An arginine on one strand of the target lies at the heart of this site, between a stretch of accessible backbone and the surface that meets the binder's helices. The target is a GNAT family N-acetyltransferase from Bacteroidota, possibly a single domain of it.

Target sequence: MSLEIKTISSQQTLSVRHPILRKGRPIESCYFKGDDLKETFHLGAFNKEEIIGVISCYLSNGIHFTNGVNYQIRGVAVLEKFQKKGIGKALMLKTEKTLRTSNCNFVWLNARVNANEFYTKLQYEPIGSIFDVPEIGNHQCFFKKLN

Starting minibinder, 94 residues: NHHEVLSNEEILYLFMKRSRELAKSPEDKSGELKKVLNSLFIFLEQIQEEDGAEEIKDFAKELQGESPPTKKVAKILAKKVKDLIESIERRAAQ

The two are predicted to dock like this:
Amino acid sequence: MSLEIKTISSQQTLSVRHPILRKGRPIESCYFKGDDLKETFHLGAFNKEEIIGVISCYLSNGIHFTNGVNYQIRGVAVLEKFQKKGIGKALMLKTEKTLRTSNCNFVWLNARVNANEFYTKLQYEPIGSIFDVPEIGNHQCFFKKLN
Amino acid sequence: NHHEVLSNEEILYLFMKRSRELAKSPEDKSGELKKVLNSLFIFLEQIQEEDGAEEIKDFAKELQGESPPTKKVAKILAKKVKDLIESIERRAAQ
């Protein structure tokens, strides 16, 4: 598998967002608020010409990060047959590289608590309260200082 | 894959779906509804810049420390979260 990660448009995310994150819903519902803001960017992981994984990143302070430029990661997904092949990690690392060129102070995301080992190995730390998302379990904010 | 990261809209949808289930349950599920309200409040704090999120946070906050929430509260909550999702999706389509 030859993997390449490139900047993509919000429209290009739909082929992964729809089957993984919004299955059974109209394709139009797979656009997220802020997708087309100039500060927002999207990356796609490509197997040849096929997008097989996506990640999106939005200018957002959230509640924990009030100084400087901070970003939230949303919509991380990999097509089912390509999961467990390190593509999620590759998307995260490329996003961090991109954010460092954008003068980003903190990057953060909401993820399952049971993914703690994955994020800790990427040097993210948990912060704030745990909240239970129905059907899928406990979530918490994870963050990393990029400077 | 447990590494997936949901969008705010997807998380809200799951809260809405659960609120609808609790509103229709023949059994008293006030304890489960209180847990849903608490978790939704924590999540809405993180997306506080969204229009409509503050209204739902205020609704949830007024119910904390009161009598156990009822099926009527679950029905109202599901509608408020649905309206928030629709508002977010309309603005995303602009």

That arginine is Arg74. The binder runs its N-terminal loop past it, while helices 1 and 2 cover much of target residues 129 to 136. All structures here are predicted, and each outcome comes from comparing modelled interfaces, with nothing measured. Every mutant is made from the current lead, initially the starting design.

## Mutant 1: K17M

Binder Lys17, in helix 1, forms a salt bridge with target Glu135. Methionine here is predicted to be neutral and is not kept. It makes no lasting contact, which suggests that the bridge contributes little.

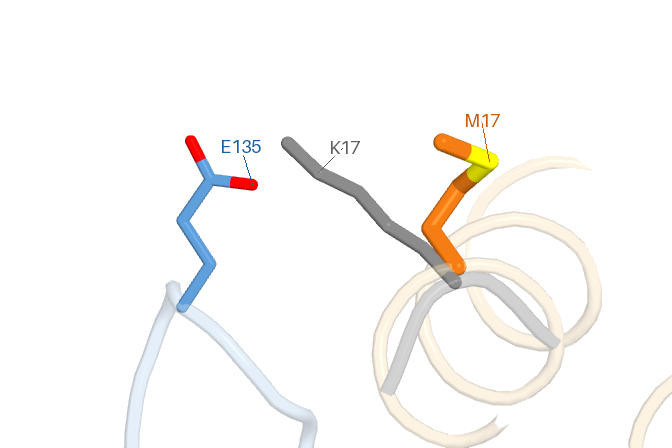
K17M beside target Glu135, with the old side chain gray, the new one orange and target residues blue. Each close-up shows one of several predicted models, with close polar atoms joined by dashes; the discussion ignores those that don't recur across predictions.

## Mutant 2: N1H and A92V

Binder Asn1 grazes target Lys84, and Ala92 in helix 4 rests against target Phe32 and Lys33. The calculation is indifferent to the pair, so the current lead stays. His1 remains peripheral, while Val92 also reaches target Tyr31 to no evident advantage.

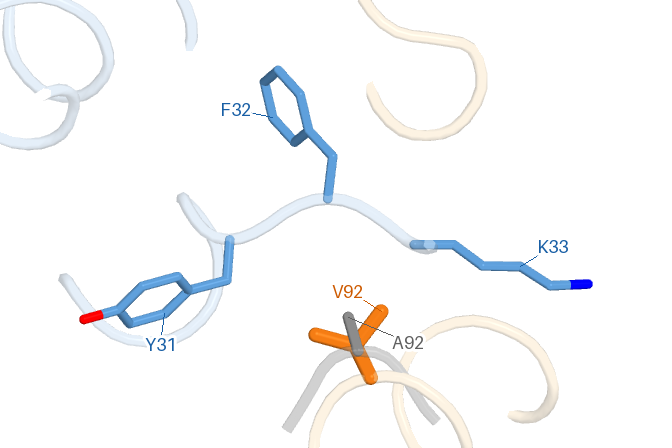
A92V with target Tyr31, Phe32 and Lys33.

## Mutant 3: E89P and A92P

In binder helix 4, Glu89 pairs with target Arg22 and Ala92 meets target Phe32 and Lys33. The two prolines are expected to leave affinity about the same and are not adopted. Pro89 touches target Lys33, and Pro92 target Tyr31 and Asp36. Proline usually disrupts helices, so this end probably carries little of the interface.

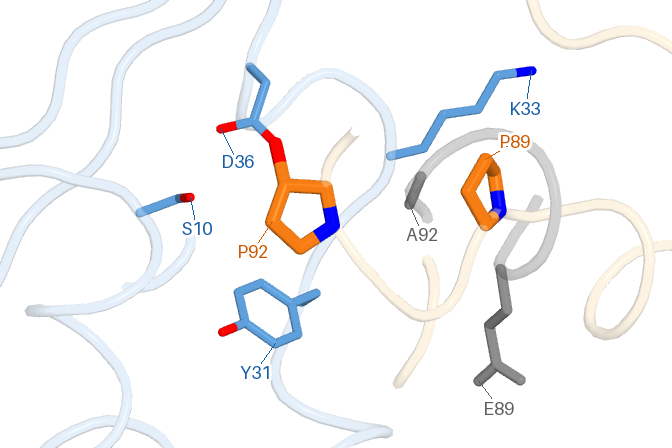
E89P and A92P near target Tyr31, Lys33 and Asp36, with the old binder laid onto the new pose.

## Mutant 4: S7A

Binder Ser7, just before helix 1, sits against target Phe32. Alanine is predicted to boost binding, and S7A joins the current lead. Its partner is unchanged, so the contacts alone don't explain the gain, though a methyl group may suit the aromatic ring better than a hydroxyl that must shed water.

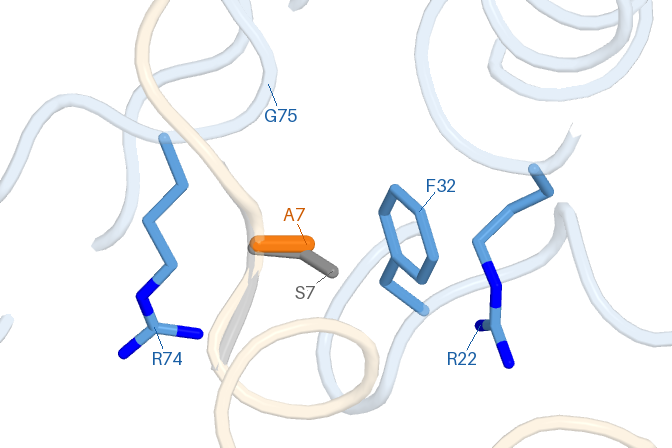
S7A among target Arg22, Phe32, Arg74 and Gly75.

## Mutant 5: V5D

Val5 in the binder's loop nestles among target Arg74, Val76 and Leu109, and its backbone hydrogen-bonds to that of target Gly75 and Val76. Aspartate is strongly disfavored by the calculation and is discarded. Asp5 contacts target Arg22, Arg74 and Gly75 but loses Val76, Leu109 and the backbone pairing. A charge is probably costly in this nonpolar recess.

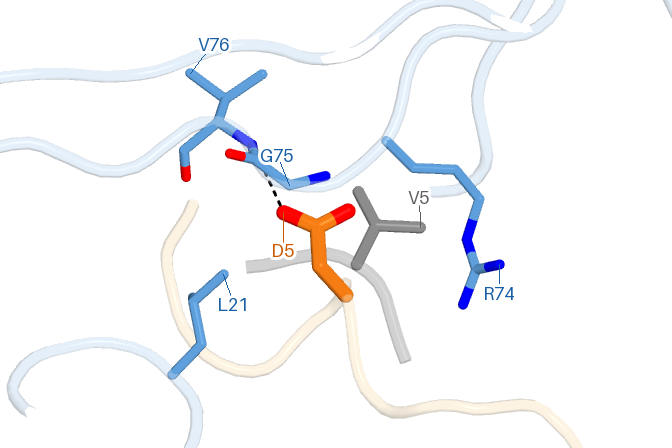
V5D near target Leu21, Arg74, Gly75 and Val76, with the old binder laid onto the new pose.

## Mutant 6: E4H and R91I

Binder Glu4 lies against target Ile20, and Arg91 in helix 4 sits near the like charge of target Lys33. Together the mutations are expected to reduce affinity, and neither is kept. His4 adds contacts with target Ala77, Val78 and Arg112, and Ile91 removes the repulsion. However, binder Glu89 loses its bridge to target Arg22 and other contacts shift, leaving no clear cause.

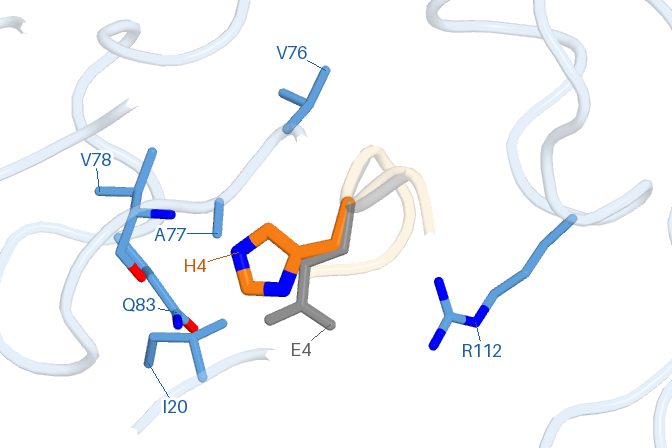
E4H with target Ile20, Ala77, Val78 and Arg112.

## Mutant 7: H3Q

His3 in the binder's loop leans on target Phe118. Predicted binding hardly moves with glutamine, so histidine stays. Gln3 keeps that contact and its backbone hydrogen-bonds to target Tyr119, suggesting that a ring is not required.

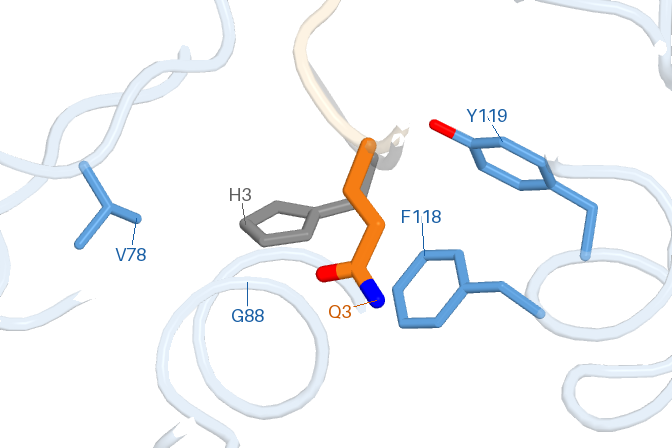
H3Q beside target Phe118 and Tyr119.

## Mutant 8: H3F and Q48G

Binder His3 contacts target Phe118, while Gln48, in the loop after helix 2, skims target Gly62 and Ile63. This combination is predicted to be neutral and is set aside. Phe3 spreads onto target Val76, Val78, Gly88 and Tyr119, and Gly48 has no stable partner. More nonpolar contact does not automatically improve a design.

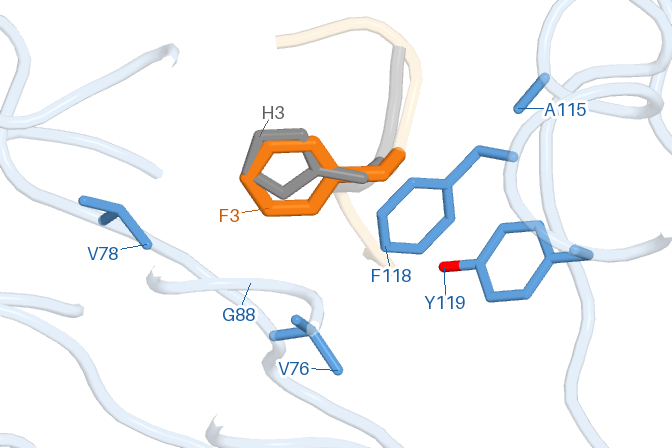
H3F among target Val76, Val78, Phe118 and Tyr119.

## Mutant 9: H2D and H3E

Binder His2 brushes target Arg112 and Ala115, next to His3 on target Phe118. The calculation neither favors nor disfavors the acidic pair, leaving the current lead in place. Asp2 settles against target Ala115 and Glu3 retains Phe118, so the tip of the loop appears to tolerate negative charge.

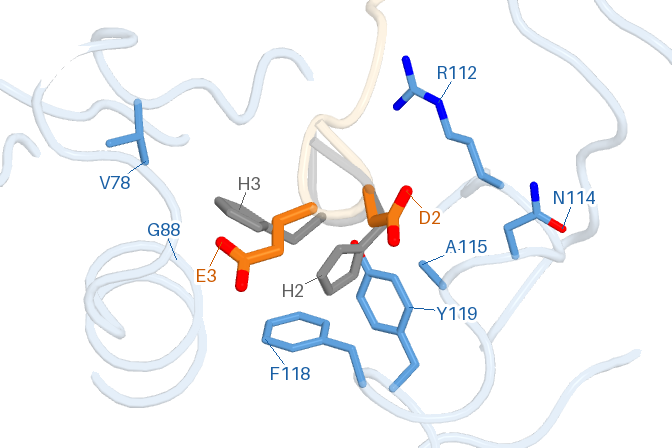
H2D and H3E with target Arg112, Ala115 and Phe118.

## Mutant 10: V5S

Binder Val5 fills the space between target Arg74, Val76 and Leu109. Serine is predicted to diminish binding sharply and is dropped. Ser5 keeps the backbone bond to target Gly75 and gains a hydrogen bond to the backbone of target Asn110, but loses Val76 and Leu109. Since an uncharged polar residue also fares badly, lost hydrophobic contact and backbone pairing likely explain both substitutions.

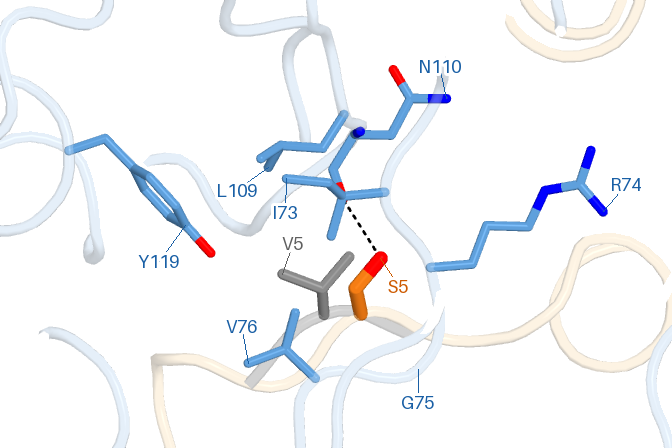
V5S with target Arg74, Gly75, Val76, Leu109 and Asn110.

## Mutant 11: N1L and Q48N

Binder Asn1 only just reaches target Gln83 and Lys84, as does binder Gln48 with target Gly62 and Ile63. No real change in affinity is expected, and the pair is not retained. Leu1 sits closer to target Gln83 and Asn48 closer to Gly62 and Ile63, but these contacts seem to add little.

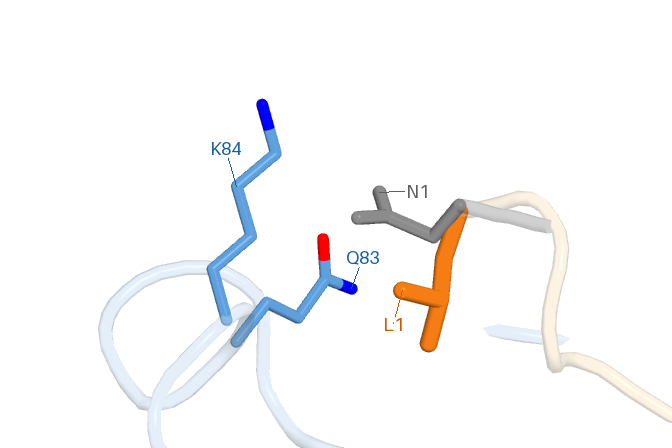
N1L near target Gln83 and Lys84.

## Mutant 12: E4D and L14I

Binder Glu4 touches target Ile20, and Leu14 in helix 1 covers target Val133, Glu135 and Ile136. These conservative mutations are predicted to be deleterious and are left behind. The shorter Asp4 scarcely reaches the target. Ile14 exchanges target Glu135 for Pro134, while binder Ile11 and Lys17 lose contacts. Either reduced reach or beta branching in the helix could be responsible.

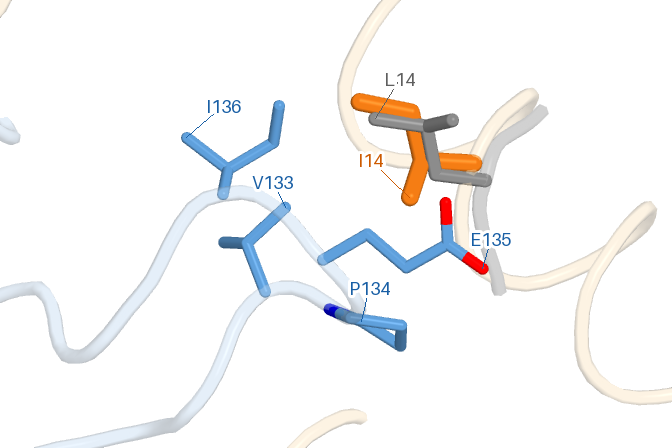
L14I against target Val133, Pro134, Glu135 and Ile136.

## Mutant 13: S39M and I47V

In binder helix 2, Ser39 touches target Phe131 and hydrogen-bonds to the backbone of target Asp132, while Ile47 has no consistent partner. The pair is favored by the calculation, and both enter the current lead. Met39 gives up the hydrogen bond but lies on Phe131, and Val47 meets target Trp108. Binder Asn8 also gains a hydrogen bond to target Gln72. Better coverage of the aromatic residues is a plausible reason, though neither mutation is tested alone.

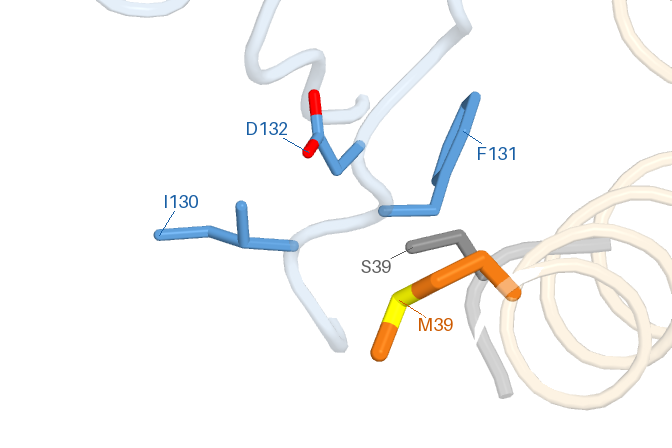
S39M beside target Ile130, Phe131 and Asp132.

## Mutant 14: H3Y and N8D

Binder His3 contacts target Phe118 and Tyr119. Asn8, at the start of helix 1, hydrogen-bonds to target Gln72 and lies along target Arg74. Affinity is expected to fall steeply, so the current lead stands. Tyr3 adds target Val76, Val78 and Gly88. Asp8 forms a salt bridge with Arg74, while binder Glu49 loses its own bridge to that arginine. This mutant cannot separate the two effects.

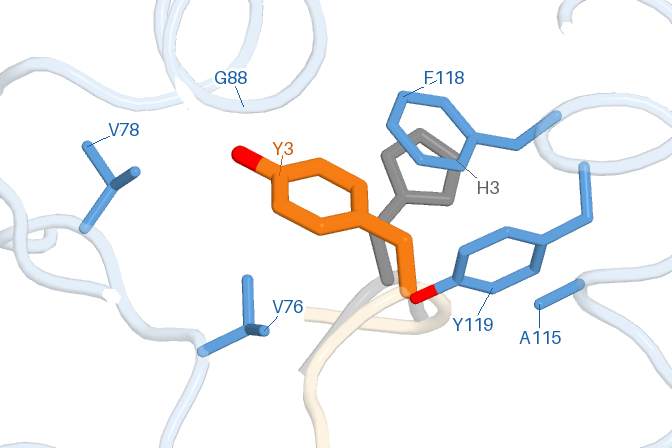
H3Y among target Val76, Val78, Phe118 and Tyr119.

## Mutant 15: N8D

Here binder Asn8, the partner of target Gln72 and Arg74, changes alone. The mutation is predicted to be highly deleterious and is rejected, so N8D could account for the previous result by itself. Asp8 keeps the hydrogen bond and gains the salt bridge, but binder Gln46 loses target Ile63 and Asn110, and binder Arg91 loses target Gly62. The charge may unsettle the surrounding polar network.

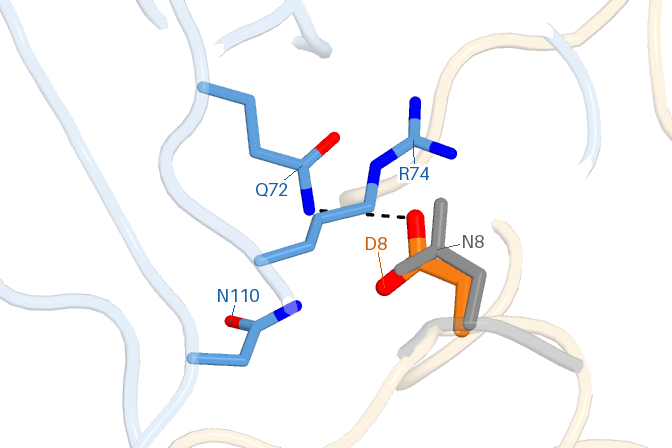
N8D with target Gln72, Arg74 and Asn110.

## Mutant 16: E10F and Q48S

Binder Glu10, in helix 1, now bridges target Arg22 and Arg25, and binder Gln48 rests on target Gly62 and Ile63. The calculation heavily disfavors this pair, and it goes no further. Phe10 touches Arg22 without balancing its charge, Ser48 disengages, and binder Glu49 loses its bridge to target Arg74. Lost charge pairing is a likely cause, although Q48S may contribute.

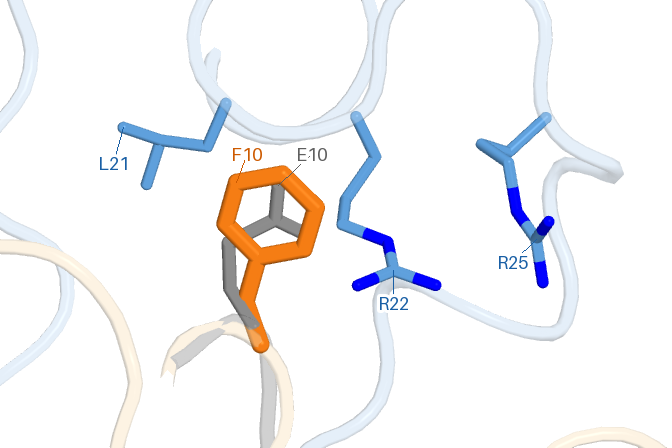
E10F near target Leu21, Arg22 and Arg25.

## Mutant 17: H2L and E45V

Binder His2 lightly contacts target Arg112, Asn114 and Ala115, and Glu45 in helix 2 grazes target Ile63. The mutations are predicted to diminish binding greatly and are not carried forward. Leu2 rests on Asn114 and Ala115, Val45 stays marginal, and binder Arg91 loses its hydrogen bond to target Gly62. These small changes don't explain so large a drop.

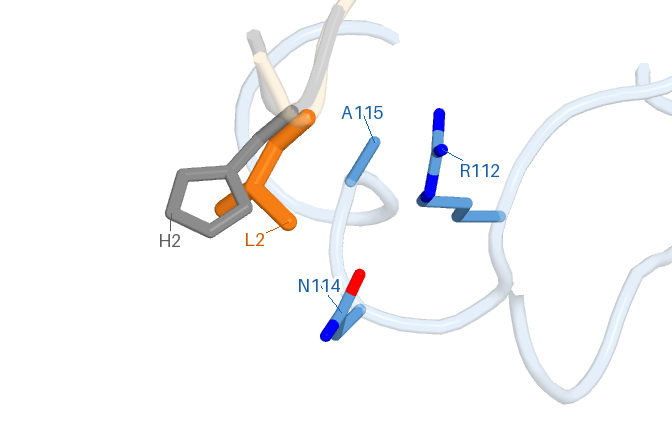
H2L beside target Arg112, Asn114 and Ala115.

## What the target wants

The best design overall is mutant 13, carrying S7A, S39M and I47V.

Final sequence: NHHEVLANEEILYLFMKRSRELAKSPEDKSGELKKVLNMLFIFLEQVQEEDGAEEIKDFAKELQGESPPTKKVAKILAKKVKDLIESIERRAAQ

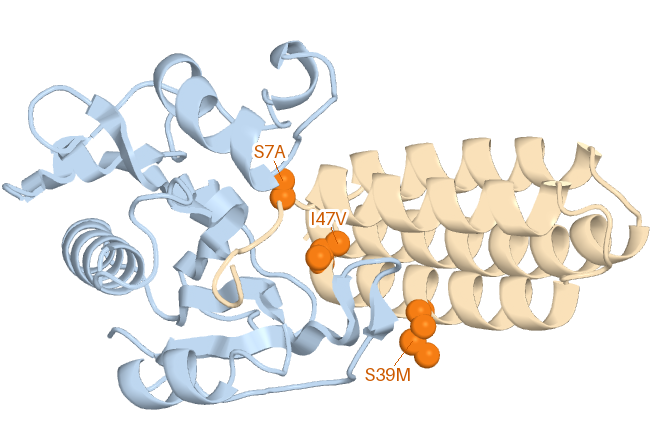
The final complex, with the target pale blue, the binder pale orange and side chains that differ from the start as orange spheres.

The predictions favor a binder loop anchored by valine at position 5, with its side chain against target Val76 and Leu109 and its backbone paired with the target strand. They prefer alanine to serine at position 7, beside target Phe32, and neutral asparagine to aspartate at position 8, despite the neighboring target Arg74. In helix 2, they favor Met39 and Val47 together, facing target Phe131 and Trp108.

Paired mutations give less certain support for keeping binder Glu10 between target Arg22 and Arg25, Leu14 against target Val133 and Ile136, and the full length of Glu4. Binder positions 1, 3, 17, 89 and 92 appear more forgiving.

The calculations argue most clearly against a small polar or acidic residue at position 5 and aspartate at position 8. They also disfavor combining Leu2 with Val45, a reminder that apparently marginal positions are not always free to change.